# Side-chain swaps in a minibinder against EIIBCA-Man

The target is EIIBCA-Man from the Terrabacteria group, possibly a single domain of it: MNIVGITSCTCGIAHTYMAREKLLETGEKFGWSVKIETQGSGGVEFALTDEDINAADCVLIASDVAVSGTERFKGKPMVKVPVATAIKSPEHLLRKIEEKLGAMKK

The starting design is an 83-residue minibinder: RNYAELKSGIYRDEEGRLVINVFAEVVADQVKDEFGDEWRRMSRREKRRHVRRLVREMLEGMGYSEEEISEIVDYIVDEFIEQ

This is the structural model for those sequences.
């Protein structure tokens, strides 16, 4: 599975980074490619490249707020969840995404 | 804010983008995993209480009212736990 994503939070930058770390850690555990951009008051960090986005099977938006630059993801399936979902249930989140994408493929 | 996005479903938005909503199912899976076989013996009220706890934790700070949280909790229980 190749996942690109964005994390962002209203409650401060710590949840944004924690969600990113949880998603990366869980992706590594599953043997997946997971690349996460953060968007916060300090700007964009870990920006996704066009190569990252083109290779992705799915876009994961784990955010409590509107994120910018979603036009980059045109044509990709998108999953939206609150940021705390990625923090508290990263494994169930990624497994459910896999399940849903598998159900769409024949 | 738009908690319709918290319900399970696959749909296309106005721009034609495929959107997959997994929040409700992830909450259900997490609660079932926490309690293992024990959750099968729980009453609907007990299951609802545990789902509500997790939903409140995940939605903390996002401005959802208690009424909105209760609707989401009941949806999760009815669609993914009581089946």
């Amino acid at each position: 599975m190749n996942i690109v994503g964005i994390t962002s939070c209203t409650c401060g930058i710590a949840h944004t980074y924690m969600a990113r770390e949880k998603l990366l850690e869980t992706g590594e555990k599953f043997g997946w490619s997971v690349k996460i951009e953060t968007q916060g008051s300090g700007g964009v960090e870990f920006a996704l490249t066009d190569e990252d986005i083109n290779a992705a099977d799915c876009v994961l938006i784990a955010s409590d707020v509107a994120v910018s630059g979603t036009e980059r993801f045109k044509g990709k399936p998108m999953v939206k969840v609150p940021v705390a979902t990625a923090i508290k249930s990263p494994e169930h989140l990624l497994r459910k995404i896999e399940e849903k994408l598998g159900a769409m493929k024949k | 804010r738009n908690y319709a996005e918290l319900k399970s479903g696959i749909y296309r938005d106005e721009e034609g983008r495929l959107v997959i909503n997994v929040f409700a199912e992830v909450v259900a899976d997490q609660v079932k995993d926490e309690f293992g076989d024990e959750w099968r013996r729980m009453s609907r009220r007990e299951k609802r209480r545990h789902v509500r706890r997790l939903v409140r934790e995940m939605l903390e700070g996002m401005g959802y009212s208690e009424e909105e949280i209760s609707e989401i909790v009941d949806y999760i229980v009815d669609e993914f736990i009581e089946q």

The binder's second strand pairs with the target's strand at Met78. Its second helix lies against target His92, Leu93 and Lys96, while its fourth helix and the following loop meet target Asp64, Pro82, Ala84, Thr85 and Lys88. All structures and effects described here are predicted, and none comes from a binding measurement.

## Trial 1: I10L

Binder Ile10, in the first strand, rests against target Met104. The swap I10L is predicted to be tolerated. Leucine makes no lasting contact with the target, which suggests that this touch on Met104 contributes little. The starting design stays in place.

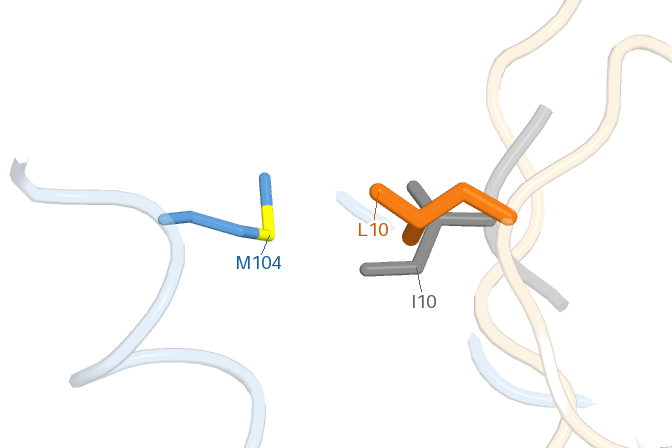
I10L beside target Met104, with the old side chain in gray, the new one in orange and the target in blue. In every panel, a dashed line is a polar contact in that particular model; the text counts only contacts that most of the models share.

## Trial 2: I10F

I10F puts an aromatic ring in place of the same isoleucine next to target Met104. This too is predicted to be tolerated, without a gain. Phe10 keeps the Met104 contact, while binder Leu6 loses touch with target Pro82. The position seems indifferent among the hydrophobic shapes tried, and Ile10 stays.

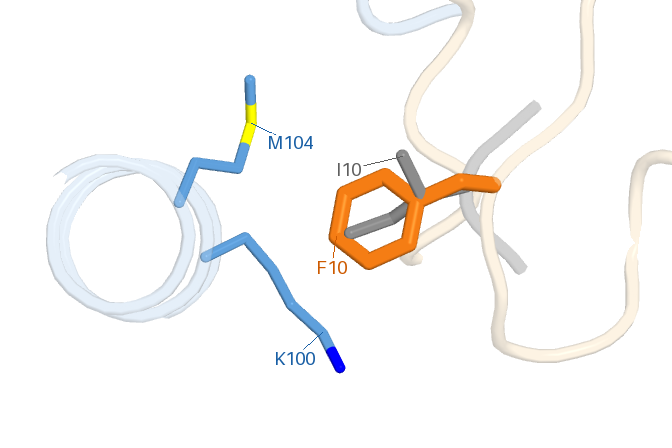
I10F with target Lys100 and Met104.

## Trial 3: M62E

Binder Met62 sits in a loop and leans on target Asp64 and Pro82. The prediction for M62E is that it is tolerated. Glutamate touches both residues, although it brings its negative charge close to that of Asp64. Water may screen the repulsion. The swap is not kept.

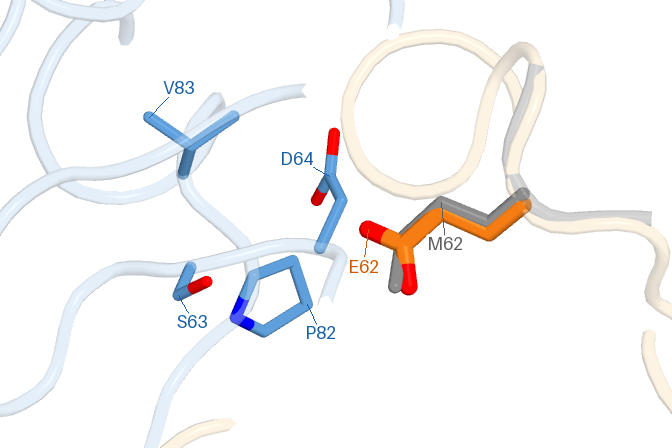
M62E with target Ser63, Asp64, Pro82 and Val83.

## Trial 4: M58V

In the fourth helix, binder Met58 reaches target Ala84, Thr85 and Lys88. Shortening it with M58V is predicted to be tolerated. Valine touches target Pro82 and Ala84, and binder Val19, Val22 and Leu54 pick up contacts with target Lys80, Lys100 and Lys88, respectively. These gains may offset the lost reach. Met58 remains.

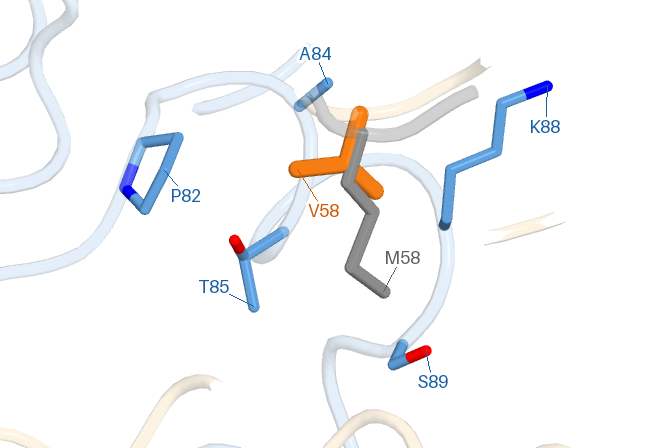
M58V with target Pro82, Ala84, Thr85, Lys88 and Ser89.

## Trial 5: V22Y

Binder Val22, in the loop after the second strand, contacts target Lys96. V22Y is predicted to be severely damaging and is discarded. The variant cannot be placed on the target with confidence, so its contacts offer no explanation. One possibility is that a rigid ring is too bulky here.

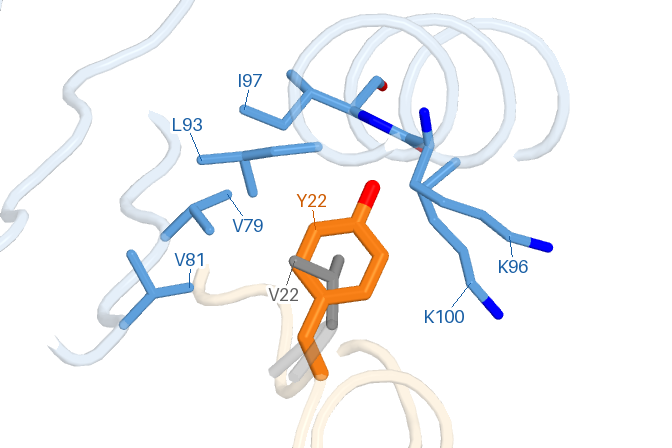
V22Y with target Val79, Val81, Leu93, Lys96, Ile97 and Lys100.

## Trial 6: V19M

Binder Val19, on the second strand, only grazes target Met78. Lengthening it with V19M is predicted to be advantageous. Methionine lies against both Met78 and Lys80 of the target. Its flexible chain probably covers nonpolar surface that valine leaves exposed, since even lysine has a greasy stem beneath its charged tip. This becomes the best design so far.

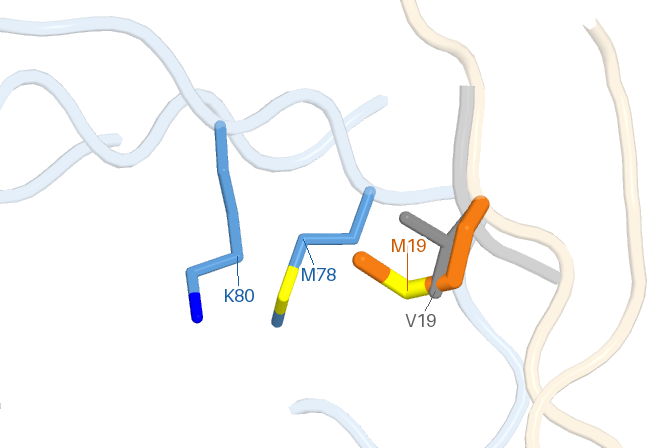
V19M with target Met78 and Lys80.

## Trial 7: M62Y

M62Y replaces the binder methionine that touches target Asp64 and Pro82. The swap is predicted to be tolerated. Tyrosine retains those contacts and adds hydrogen bonds to Asp64 and the backbone of target Ser63. Exposed hydrogen bonds often just replace bonds to water, which may be why neither tyrosine nor glutamate shifts the result. Met62 stays.

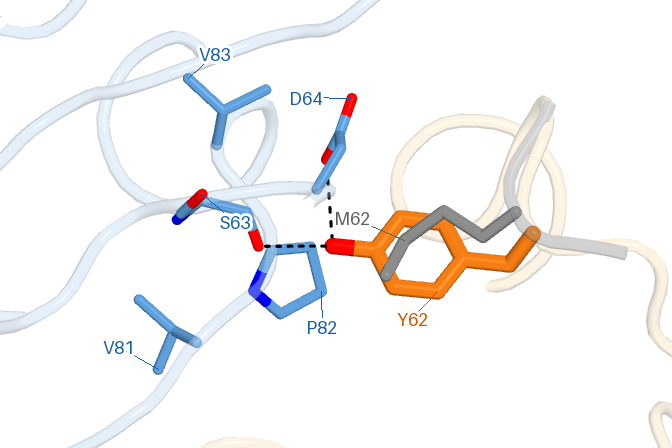
M62Y with target Ser63, Asp64, Val81, Pro82 and Val83.

## Trial 8: L18P and M62E

Binder Leu18 touches target Pro77 and Met104 and forms a backbone hydrogen bond with target Met78. L18P is combined with M62E, at the methionine beside target Asp64 and Pro82. Together they are predicted to be damaging, and both are dropped.

Pro18 merely brushes Met78, while Glu62 sits near the like charge of Asp64 and loses Pro82. Because M62E alone was tolerated earlier, proline is the likelier cause. It lacks a backbone NH and fits poorly into paired strands.

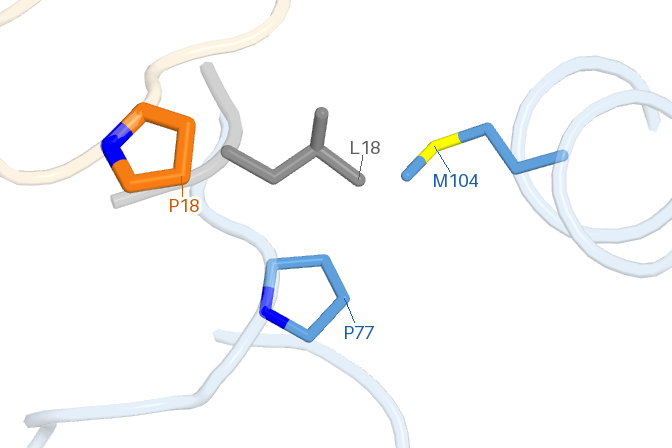
L18P with target Pro77 and Met104.

## Trial 9: S8N and V22F

S8N changes a binder loop serine that skims target Lys100, and V22F changes the valine against target Lys96. This pair is predicted to be highly damaging and is not kept.

Asn8 has no stable target contact. Phe22 reaches target Val79, Leu93, Lys96 and Ile97, and binder Gln30 gains a hydrogen bond to target His92. However, binder Arg17 loses target Met78, binder Ile20 loses Lys100, and the salt bridge from binder Glu25 to Lys96 breaks. The ring may wedge its neighbours away, which would fit the tyrosine result, though S8N could share the blame.

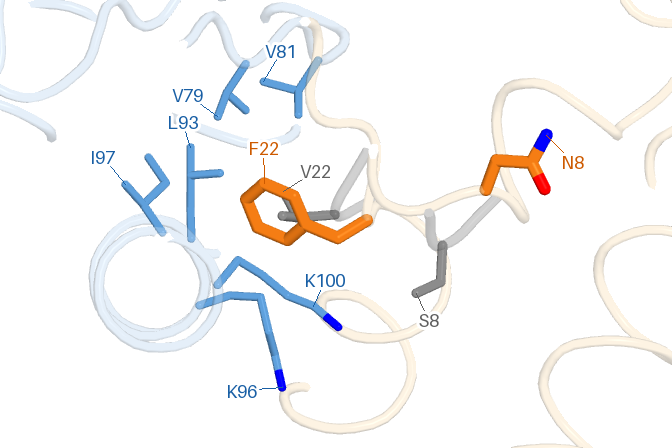
V22F and S8N with target Val79, Val81, Leu93, Lys96, Ile97 and Lys100.

## Trial 10: V26A

Binder Val26, in the second helix, nestles against target His92, Leu93 and Lys96. Trimming it with V26A is predicted to be damaging. Alanine holds none of these contacts. Although it suits helices well, it is probably too small to fill the space between the two proteins. Val26 is retained.

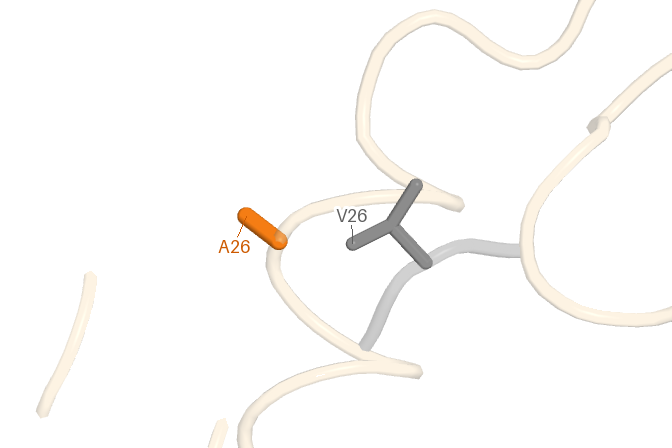
V26A, with the old binder laid onto the new pose and no target residue close enough to be drawn.

## Trial 11: Q30E

Binder Gln30 hydrogen-bonds to target Ser89 and touches both Ser89 and His92. Q30E is predicted to be tolerated. Glutamate has nearly the same shape and can also accept a hydrogen bond, and it preserves these interactions. The added charge brings no evident benefit, so Gln30 stays.

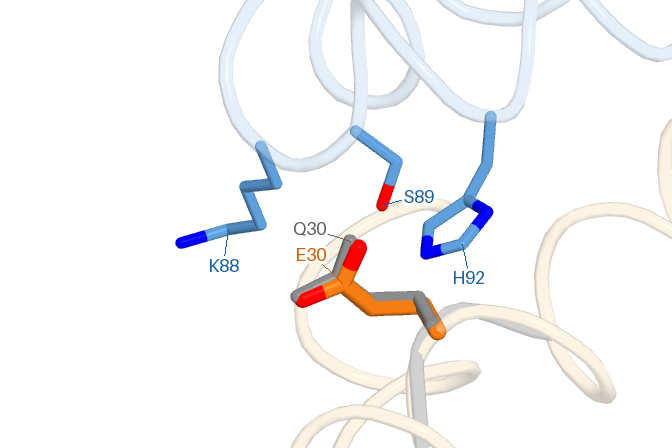
Q30E with target Lys88, Ser89 and His92.

## Trial 12: R17F

On the second strand, binder Arg17 hydrogen-bonds to the backbone of target Thr70 and lies along target Met78. The swap R17F is predicted to be advantageous. Phenylalanine gives up the hydrogen bond and settles against target Thr70, Phe73 and Met78. Burying a ring on this largely nonpolar patch is probably worth more than the polar contact. The best design so far now carries V19M and R17F.

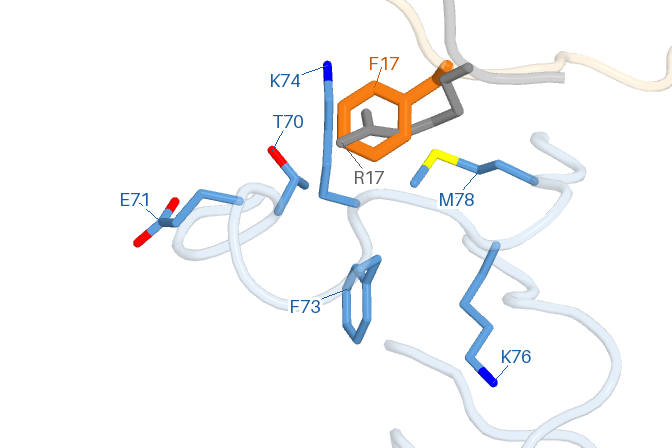
R17F with target Thr70, Glu71, Phe73, Lys74, Lys76 and Met78.

## Trial 13: L18A and E25P

L18A shortens the binder leucine that touches target Met104 and bonds through its backbone to target Met78. E25P replaces a second-helix glutamate that forms salt bridges with target Lys96 and Lys100. The combination is predicted to be severely damaging and is set aside.

No reliable binding arrangement emerges. Alanine removes nonpolar bulk, while proline removes a charge and may distort the helix. Either or both could be responsible.

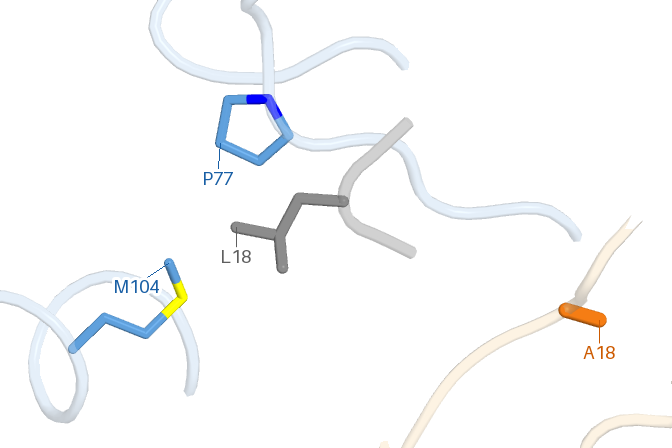
L18A with target Pro77 and Met104, the variant laid onto the earlier design's pose.

## Trial 14: M19F

Binder Met19 spans target Met78 and Lys80. For M19F, the predicted effect is strongly damaging. Phenylalanine makes only glancing contact with target Met78 and Val79, and binder Phe17 loses target Phe73. Hydrophobicity alone seems insufficient here: valine appears too short and the ring too stiff or wide, whereas methionine can bend to fit. Met19 stays.

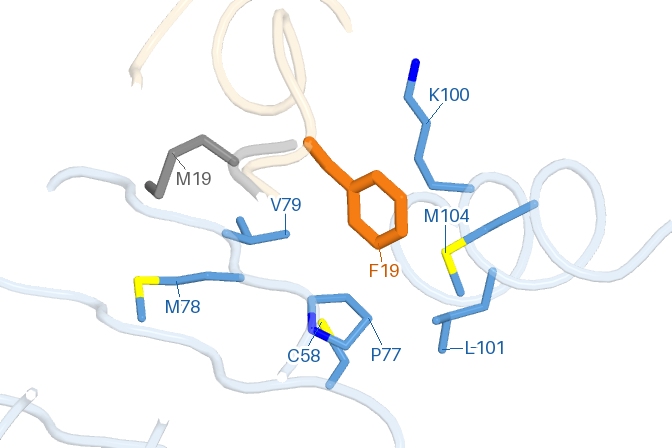
M19F with target Cys58, Pro77, Met78, Val79, Lys100, Leu101 and Met104.

## Trial 15: E5M and V22I

E5M changes a first-helix binder glutamate that hardly reaches target Lys80, and V22I enlarges the valine against target Lys96. The two together are predicted to be advantageous.

Met5 rests on target Lys80 and Pro82, and Ile22 contacts target Val79, Leu93, Lys96 and Lys100. Isoleucine adds just one carbon, plausibly filling space without the crowding suspected for the rings. Neither swap is tested alone, so the credit cannot be divided. Both join the best design so far.

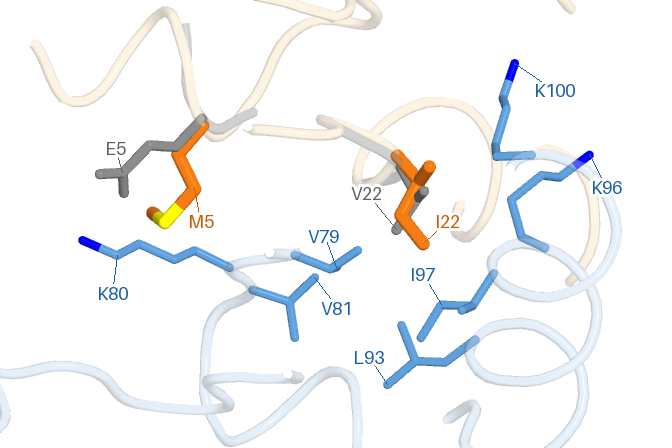
V22I and E5M with target Val79, Lys80, Val81, Leu93, Lys96, Ile97 and Lys100.

## Trial 16: M19V and D33T

M19V returns the binder methionine on target Met78 and Lys80 to valine. D33T replaces a second-helix aspartate that touches and hydrogen-bonds to target His92. The pair is predicted to be damaging and is not adopted.

Val19 keeps Lys80 but loses Met78, and Thr33 keeps only the hydrogen bond. Binder Asp13 gains a salt bridge to Lys80, while binder Met5 and Ile20 lose target Pro82 and Val79, respectively. Undoing the gain from trial 6 is a likely cause, although D33T may contribute.

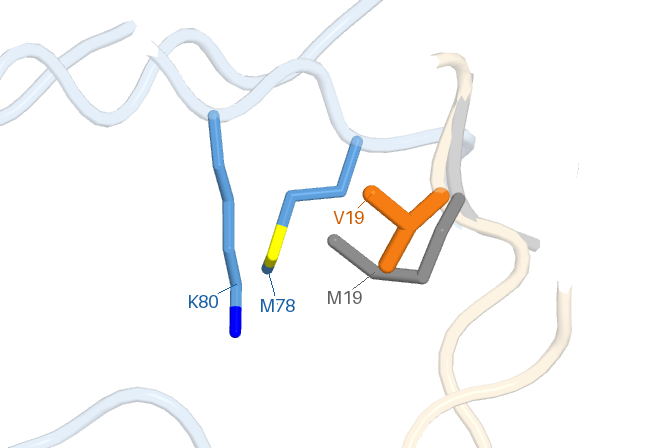
M19V with target Met78 and Lys80.

## What the target wants

The best design overall comes from trial 15 and carries E5M, R17F, V19M and V22I: RNYAMLKSGIYRDEEGFLMINIFAEVVADQVKDEFGDEWRRMSRREKRRHVRRLVREMLEGMGYSEEEISEIVDYIVDEFIEQ

It is predicted to be far better than the start, and its interface is modelled with confidence.

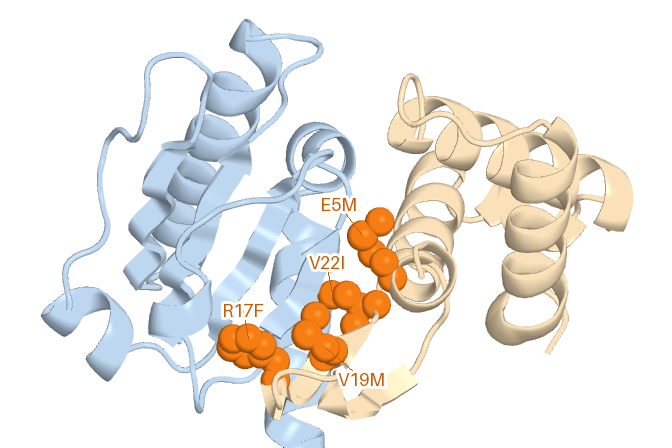
The whole final complex, with the target in pale blue, the binder in pale orange and the side chains that differ from the start as orange spheres.

The predictions favor a binder strand paired with target Met78 and lined with well-fitted nonpolar side chains. These are an aromatic ring at binder position 17 against target Phe73, a flexible methionine at 19 across target Met78 and Lys80, and the original Leu18 and Ile20 toward target Met104. Along the target's helix at Leu93 and Lys96, they favor medium, branched side chains: valine at binder position 26 and isoleucine at 22, the latter supported only jointly with methionine at 5.

Polar contacts complete the modelled interface. Binder Glu25, Asp29 and Glu57 pair with target lysines, and binder Gln30 and Asp33 hydrogen-bond to target Ser89 and His92, though their individual worth is not established. Binder positions 10, 30, 58 and 62 accept the replacements tried without gaining from them.

The predictions argue against rings at binder positions 19 and 22 and against shrinking 19 or 26. With less certainty, since those swaps came in pairs, they also disfavor replacing Leu18 with proline or alanine and putting proline at 25. Extra contacts appear to help most when they leave the neighbouring ones intact.